Substitutions in an antibody Fv against a DUF2007 domain-containing protein

The target is a DUF2007 domain-containing protein from Bacteroidota.

Target sequence: MKDKLVNLVTYRYNHRAEILKDKLEEESIECFVTNASAFGQVIGFRVMVFEKDLEEAMKVYKHIQSLYEDHSTDVLEGPEEEEE

Starting Fv, numbered sequentially along each chain: VH: QVQLLESGGKLVKPGGSLRLSCAASGFTFSDYVMIWIRQAPGKGLEWISYINLNGSKIIYADSLMGRFTISRDNAKNSLYLQMNSLRTEDTAVYYCARRADPSLIKSRYFEEDVHWGQGTLVTVSS VL: DIVMTQSPLSLPVTPGEPASISCRSSQSLQKGNLSPLLEWYLQKPGQSPQLLIYLTKVLYSGVPDRFSGSGSGTDFTLKISRVEAEDAGVYYCMQALEFPWTFGGGTKVEIK

Co-folded model of the target and the binder:
């Protein structure tokens, strides 16, 4: 269960996924980035973490998003909100 | 629960034709990419064809030399492989497999979703 | 085409011992910051192949944690920390980076 991948965020642009990936790695959080594609055309960049790391990964994500408030359209699919 | 059942494999002569079917059950067939893979007796695995959800994107291995046609019928939960101009080197077990479309995010979890059928043997011999 | 080369071809193992299988690609499976699309399959005797590992190191649902994957660039490894009798079969790596998707030649794991 705790070894399952969770979709943290899907960005429209690769450089946003790269920034988040770099920050997650600085915090020693393992992460994965894949294309989101339709008909062989890349439409976005999916950043994923293991479920066991989601709580800490969310702190990193929220911090980065607070730095980029004016770029909310860069997110194609945000994380499911945790109610805690 | 998820089941893929290939059928139609048999002995055919070189130059002949054969149509393979793959019947799907236990899942929403139209949500999955479908592929064909073959394995010659005592040999490794070879991917041979891909078809996306609605059939608008189809890809073949170059080794097929245009002799095979993949198709799907989402209303019948079925995948097909029409094989023409068969050669002895086409002798293999043919597997169908489903694969998740990575562009579809239907849950908070990302899980690769690959299931193979049991295979059907095609023998091409004089 | 990306050629996938596995070693060893055959791997006899005593139950309880570790096993390690190597897979090398003819070109890098790393595209920028994207995770390598490298998969491992097991074909047990008389069965169709089954997925063990995807994205180089992510265990497929139901796969025991004695299996692990690692690697980057062109060099990838599957490890089994303690081999069990049910692990016998042929292991294949596969790249899904680009068409045609290609498999390694296989590594036959035999229980002694």
């Amino acid at each position: 269960m705790k070894d399952k991948l969770v979709n943290l965020v899907t960005y429209r642009y690769n450089h946003r996924a790269e920034i988040l990936k770099d920050k997650l790695e600085e915090e020693s959080i393992e992460c994965f980035v894949t294309n989101a594609s339709a008909f062989g055309q890349v439409i976005g960049f999916r950043v994923m973490v293991f479920e066991k790391d989601l709580e800490e990964a969310m702190k990193v994500y929220k911090h980065i998003q607070s730095l980029y408030e004016d770029h909310s359209t860069d997110v194609l699919e945000g994380p499911e909100e945790e109610e805690e | 629960q998820v089941q893929l059942l290939e059928s139609g494999g048999k002995l055919v002569k070189p130059g002949g034709s054969l149509r393979l079917s793959c019947a799907a059950s236990g899942f929403t067939f139209s949500d999955y990419v479908m592929i064909w893979i073959r394995q010659a007796p005592g040999k490794g695995l070879e991917w041979i064809s891909y078809i996306n959800l609605n059939g608008s994107k189809i890809i073949y291995a170059d080794s097929l030399m245009g002799r095979f046609t993949i198709s799907r019928d989402n209303a019948k939960n079925s995948l097909y492989l029409q094989m023409n101009s068969l050669r002895t080197e086409d002798t293999a077990v043919y597997y169908c497999a489903r694969r998740a479309d990575p562009s579809l995010i239907k849950s908070r979890y990302f899980e690769e979703d690959v299931h193979w059928g049991q295979g059907t043997l095609v023998t091409v011999s004089s | 085409d990306i050629v996938m080369t596995q070693s060893p071809l055959s791997l006899p193992v005593t139950p309880g011992e570790p096993a390690s299988i190597s897979c090398r690609s003819s070109q890098s499976l790393q595209k920028g910051n994207l995770s390598p699309l490298l998969e491992w399959y097991l074909q047990k005797p008389g069965q169709s192949p089954q997925l063990l590992i995807y994205l180089t190191k992510v265990l497929y649902s139901g796969v025991p944690d004695r299996f692990s994957g690692s690697g980057s660039g062109t060099d990838f490894t599957l490890k089994i920390s303690r081999v069990e009798a049910e692990d016998a079969g042929v292991y294949y790596c596969m790249q899904a980076l680009e068409f045609p998707w290609t498999f390694g030649g296989g590594t036959k794991v035999e229980i002694k």

All structures and effects of substitutions described here are computed, not measured.

The first candidate combines heavy-chain S103G and Y109E with light-chain L34G. In the parent sequence, S103 hydrogen-bonds to the backbone of target S37, Y109 lies against target K4, V6 and E51, and L34 touches target V33 and T34. Our calculations indicate that the combination strongly disfavors complex formation. No reliable pose emerges, and the three effects cannot be separated.

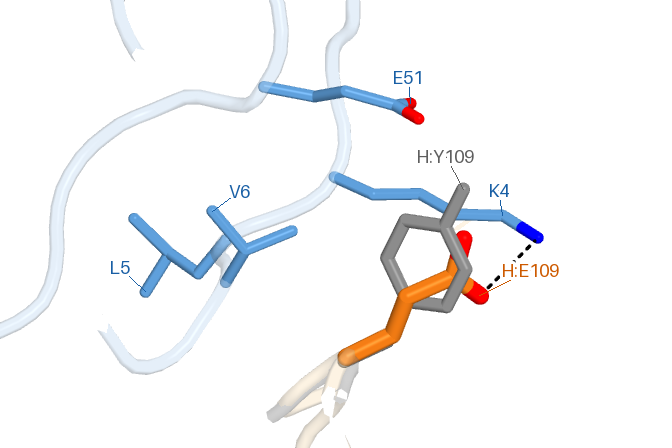
Heavy-chain Y109E near target K4, V6 and E51, with the old side chain gray, the new one orange and target residues blue. Here and below, any dashes link polar atoms that lie close in one sampled model; the description keeps to bonds found in a majority of the models.

The next candidate carries only heavy-chain Y109E, replacing a CDR-H3 tyrosine that also hydrogen-bonds to target E51. The predicted effect on binding is unfavorable. Glutamate forms a salt bridge with target K4 but loses V6 and E51. The ion pair probably cannot repay the lost ring packing, especially with acidic E51 nearby.

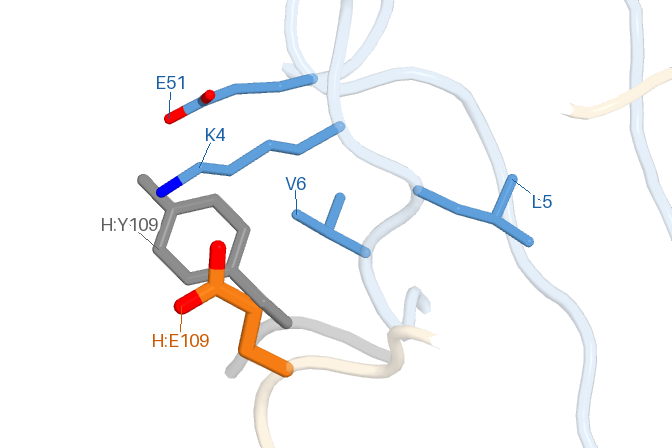
Heavy-chain Y109E beside target K4, L5, V6 and E51.

Light-chain L59I alters a CDR-L2 residue with no steady target contact. Predicted binding is preserved. Isoleucine reaches target K2, but this contact appears to add little, and the parent sequence is kept.

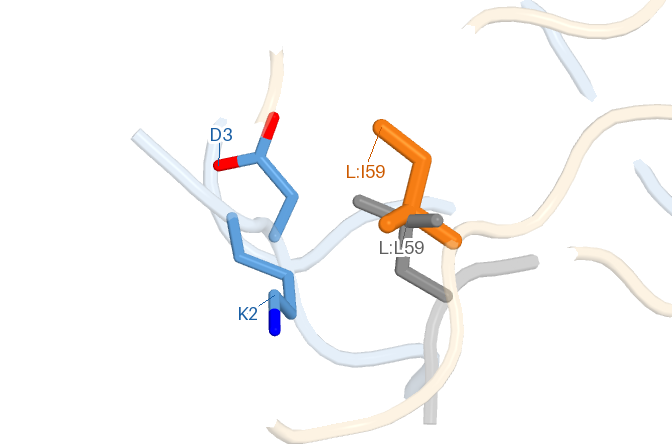
Light-chain L59I near target K2 and D3.

Heavy-chain N54M and R108S are next tried with light-chain L55I. N54 is off the interface, and L55 touches target T34. R108 makes a backbone hydrogen bond with target N7, rests on E80 and forms a salt bridge with E82. Modelled binding deteriorates. Serine keeps only the E80 contact, I55 merely grazes the target, and M54 stays clear. Either weakened site could be responsible.

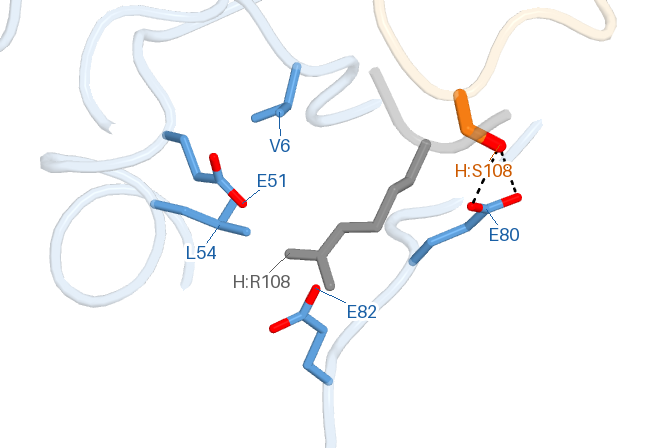
Heavy-chain R108S with target V6, E51, L54, E80 and E82.

Heavy-chain R108Y replaces the same arginine, the partner of target N7, E80 and E82. Our calculations indicate that it favors complex formation. Tyrosine keeps the backbone bond to N7, packs against target V6, E51, L54, E81 and E82, and hydrogen-bonds to E51. Even among so many acidic residues, broad ring packing seems worth more than a salt bridge. This becomes the parent sequence.

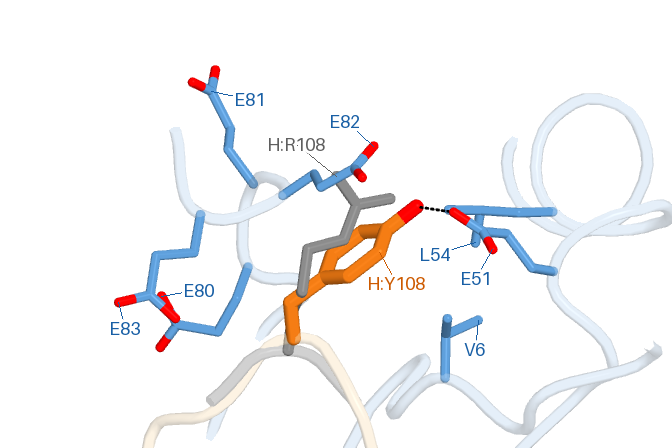
Heavy-chain R108Y among target V6, E51, L54 and E80 to E83.

Heavy-chain S103T and L104F change neighbors in CDR-H3. S103 now makes backbone hydrogen bonds with target S37 and R46, while L104 touches target T10, L76 and E77. The predicted effect on binding is severely unfavorable, and the antibody cannot be placed with confidence. Both substitutions add bulk, so crowding is possible, though neither is tested alone.

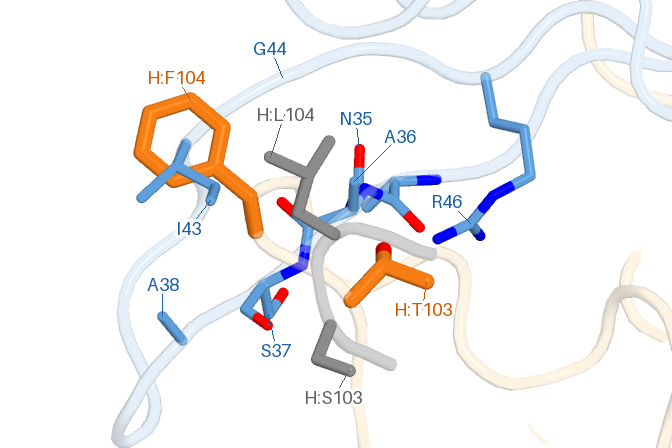
Heavy-chain S103T and L104F laid onto the parent pose, near target N35, A36, S37 and R46.

Another candidate pairs heavy-chain Y109L with F110D. Y109 sits against target K4, V6 and E51, while F110 pairs its backbone with target L5 and packs against L5, R46 and M48. Predicted binding is greatly impaired, with no dependable pose. Removing both rings and bringing a charge to a largely nonpolar patch plausibly undermines the interface.

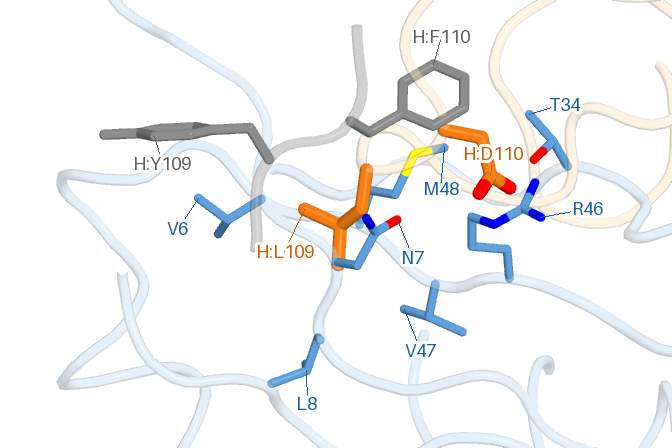
Heavy-chain Y109L and F110D laid onto the parent pose, near target V6, N7, R46 and M48.

Light-chain N33V and S35T both fall in CDR-L1. N33 touches E18 and hydrogen-bonds to N14 and K21 on a target helix. S35 rests on target F32 and hydrogen-bonds to the strand backbone at target V33. Modelled binding improves. Valine trades the hydrogen bonds for packing against target N14, A17, E18, K21 and V33, while threonine retains serine's contacts. Light-chain L34 also gains target F45. A snug nonpolar fit between helix and strand may explain the gain, although neither substitution is isolated. Both enter the parent sequence.

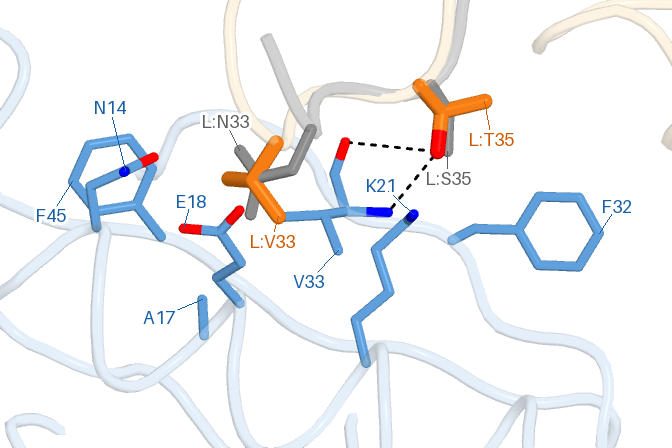
Light-chain N33V and S35T with target N14, A17, E18, K21, F32 and V33.

Heavy-chain K106N, at a lysine touching target E77, is combined with light-chain V33M, at the valine just placed against the helix. Our calculations indicate that the pair disfavors complex formation. Asparagine only brushes E77, methionine keeps just target E18 and K21, and heavy-chain Y108 loses several contacts. The longer methionine may fit less well than valine, but the lost lysine could matter too.

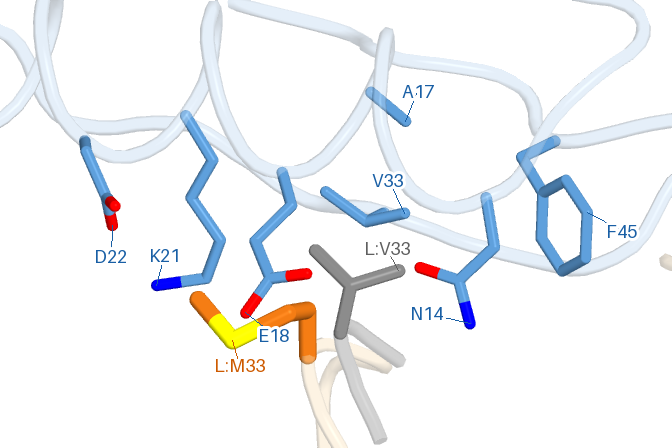
Light-chain V33M beside target N14, A17, E18, K21 and V33.

Heavy-chain F110T comes with light-chain L59Y. F110 holds target L5 and M48, whereas L59 has no steady partner. The predicted effect on binding is unfavorable. Y59 reaches target D3, but T110 loses its hold, the pose shifts, and heavy-chain Y108 lets go of target V6, N7 and E51. This suggests that the phenylalanine helps seat the whole loop.

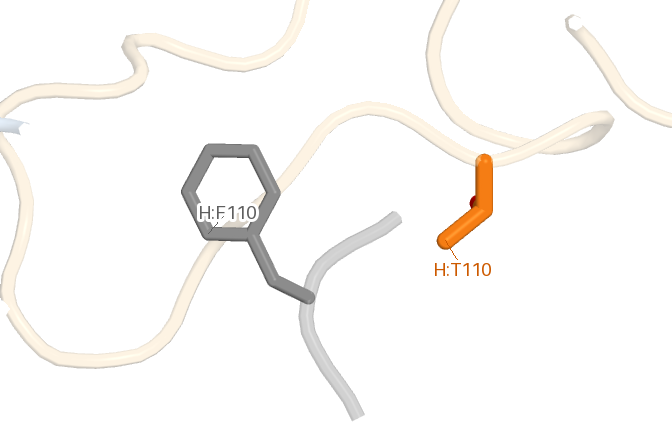
Heavy-chain F110T, with the parent laid onto the new pose and no target residue close enough to draw.

Light-chain L34V shortens a leucine that covers target V33, T34, N35 and F45. Predicted binding is impaired. Valine retains only F45, and neighboring light-chain T35 loses its packing on target F32. Hydrophobicity alone seems insufficient here, and leucine's reach is probably needed to span the strand.

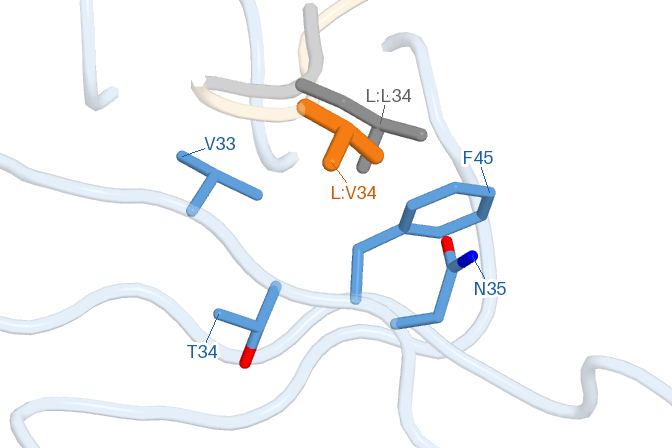
Light-chain L34V against target V33, T34, N35 and F45.

Heavy-chain K106R and Y109F are joined by light-chain T35D. K106 touches target E77, Y109 hydrogen-bonds to target E51, and T35 bonds to the backbone of target V33. Modelled binding deteriorates sharply, leaving no trustworthy pose. Phenylalanine lacks tyrosine's hydroxyl, and aspartate would put a charge near a backbone carbonyl. Either could be costly, and the arginine's role is unknown.

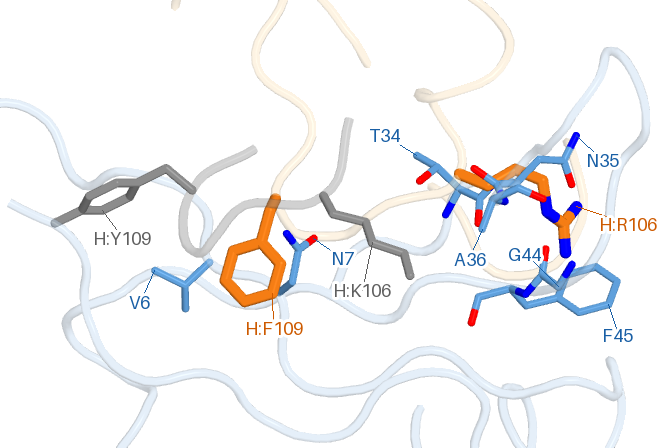
Heavy-chain Y109F and K106R laid onto the parent pose, with target V6, N7, T34, N35 and F45.

The next candidate adds heavy-chain P102Y to two reversions, heavy-chain Y108R and light-chain T35S. The backbone of P102 hydrogen-bonds to target R46, Y108 contacts target V6, N7, E51, L54, E80 and E81, and T35 lies along target F32 and V33. Our calculations indicate that this set disfavors complex formation. Y102 hardly reaches R46, and serine matches threonine's contacts. Arginine keeps N7 and forms a salt bridge with E80 but gives up the wider packing, consistent with the earlier preference for tyrosine.

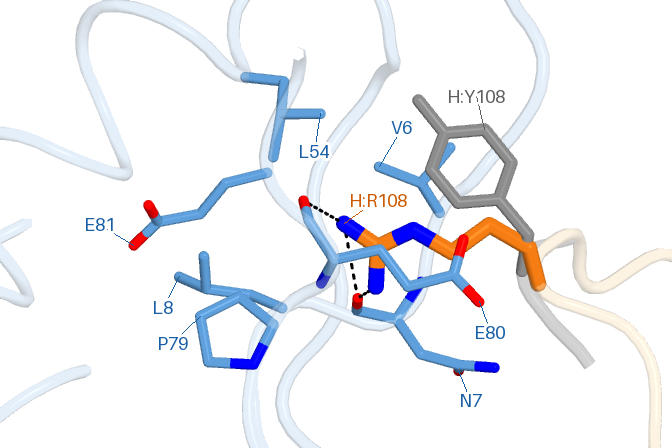
Heavy-chain Y108R near target V6, N7, L54, E80 and E81.

Heavy-chain F110N is tried with light-chain V33S and T35K. These replace residues packed against target L5 and M48, the helix around target A17, and target F32, respectively. The predicted effect on binding is strongly unfavorable, and no convincing pose is found. Stripping nonpolar surface from two patches while adding a long, charged lysine may be too much to absorb.

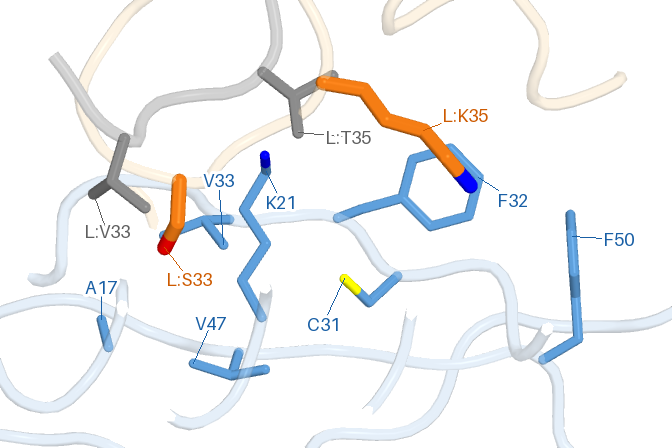
Light-chain V33S and T35K laid onto the parent pose, near target A17, K21, F32 and V33.

Heavy-chain Y108E and E111D accompany light-chain L55I. Y108 lies between target V6 and the acidic tail, E111 forms a salt bridge with target K4, and L55 touches target T34. Predicted binding is heavily impaired. Neither E108 nor D111 holds a steady contact, and I55 touches target F32 instead. Heavy-chain Y109 also loses target E51, and F110 loses its backbone bond to target L5. Repulsion between E108 and the target's glutamates is a likely contributor.

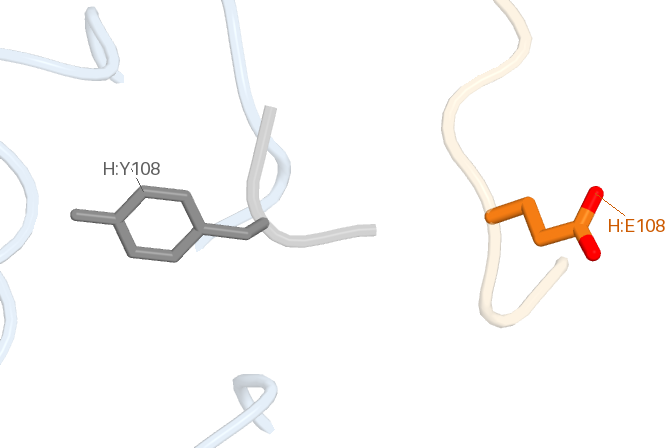
Heavy-chain Y108E, with the parent laid onto the new pose and no target residue within drawing range.

Heavy-chain Y109I is combined with light-chain L59W and S61G. Of the old residues, only Y109 steadily touches the target, at K4, V6 and E51. Modelled binding deteriorates. W59 reaches target K2 and G61 stays clear, but isoleucine makes no steady contact and heavy-chain Y108 loses target E80. The missing tyrosine is the most plausible cause.

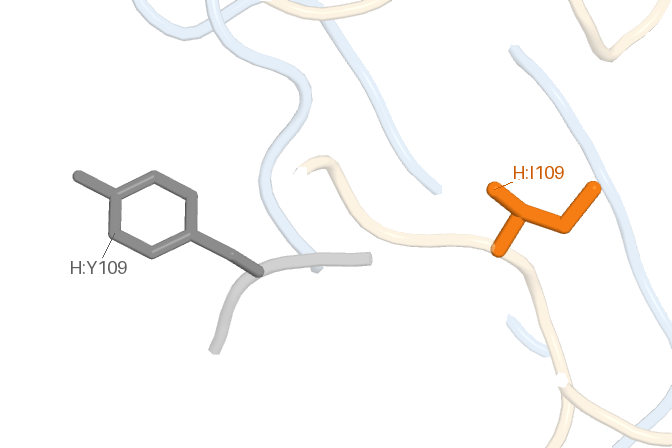
Heavy-chain Y109I, with the parent laid onto the new pose and no target residue near enough to show.

Heavy-chain P102Y is now tried alone, at the proline whose backbone bonds to target R46. Our calculations indicate that it is roughly neutral toward complex formation. Tyrosine makes no steady contact, so that bond appears dispensable, and P102Y is unlikely to explain the earlier decline alongside the reversions. The parent sequence stays.

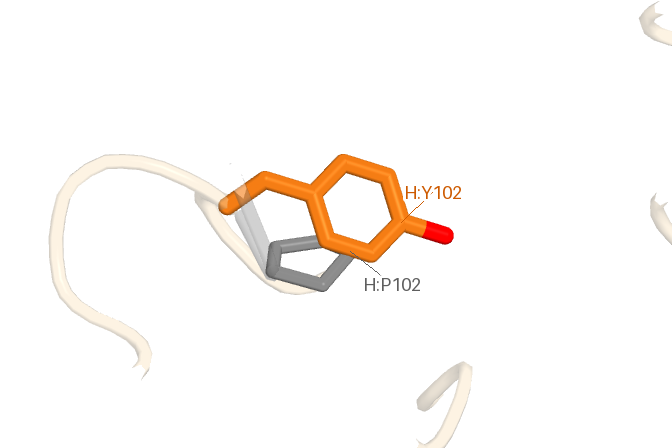
Heavy-chain P102Y, with no target residue close enough to draw.

Another candidate combines heavy-chain V33I, P102Y and E112Q. Among these positions, only P102 steadily contacts the target, through R46. The predicted effect on binding is favorable. Y102 keeps the backbone bond, and I33 and Q112 stay off the interface. Heavy-chain F110 regains target R46, while Y108 loses its backbone bonds to target N7 and E80. These contacts do not explain the gain. Since P102Y alone is neutral, the other substitutions or the combination may act indirectly, perhaps through loop shape or reduced negative charge. All three are kept.

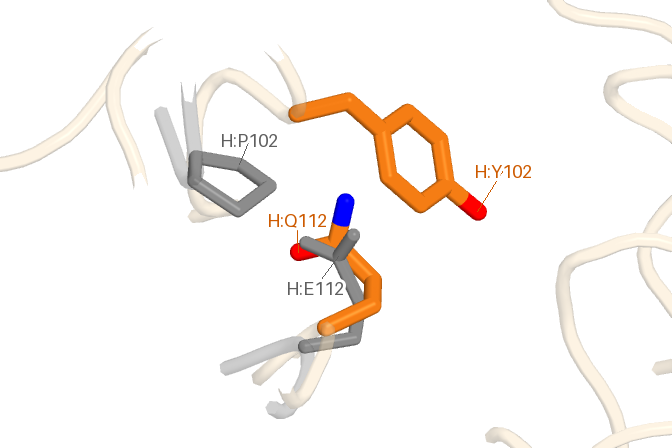
Heavy-chain P102Y and E112Q, with no target residue within drawing range.

This candidate is the best overall, with a confidently modelled interface and far better predicted binding than the starting Fv. It carries heavy-chain V33I, P102Y, R108Y and E112Q, and light-chain N33V and S35T.

Final sequence: VH: QVQLLESGGKLVKPGGSLRLSCAASGFTFSDYIMIWIRQAPGKGLEWISYINLNGSKIIYADSLMGRFTISRDNAKNSLYLQMNSLRTEDTAVYYCARRADYSLIKSYYFEQDVHWGQGTLVTVSS VL: DIVMTQSPLSLPVTPGEPASISCRSSQSLQKGVLTPLLEWYLQKPGQSPQLLIYLTKVLYSGVPDRFSGSGSGTDFTLKISRVEAEDAGVYYCMQALEFPWTFGGGTKVEIK

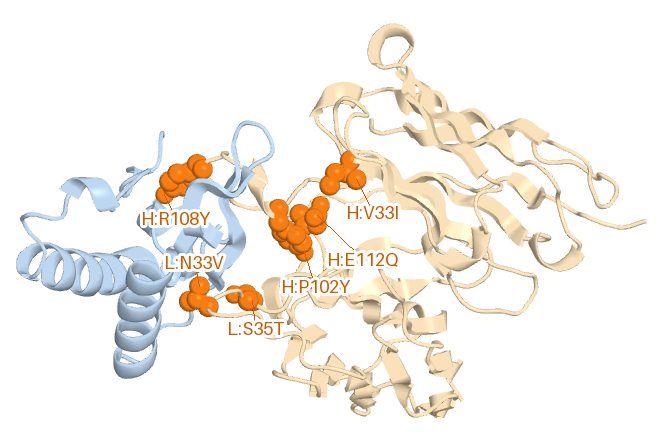
The whole final complex, with the target pale blue, the antibody pale orange and side chains that differ from the start as orange spheres.

Against this target, the predictions favor an aromatic run in CDR-H3. Heavy-chain position 108 suits a tyrosine packed between target V6 and the acidic tail, 109 a tyrosine that covers target K4 and V6 and hydrogen-bonds to E51, and 110 a phenylalanine over target L5 and M48. Heavy-chain S103 and E111 add polar contacts with target S37 and K4, though neither is varied alone.

On the light chain, the predictions favor a compact valine at 33 against the target helix, a full-length leucine at 34, and a small hydroxyl-bearing residue at 35 to bond with the backbone of target V33. Light-chain L55, K57 and V58 complete the contact with the target strands, with K57 pairing with target E30. Extra contacts from light-chain position 59 show no benefit. The computed results argue against trading the heavy-chain rings for small or acidic residues and against shortening light-chain L34. Less certainly, they also discourage added bulk at heavy-chain 103 and 104 and a charge at light-chain 35.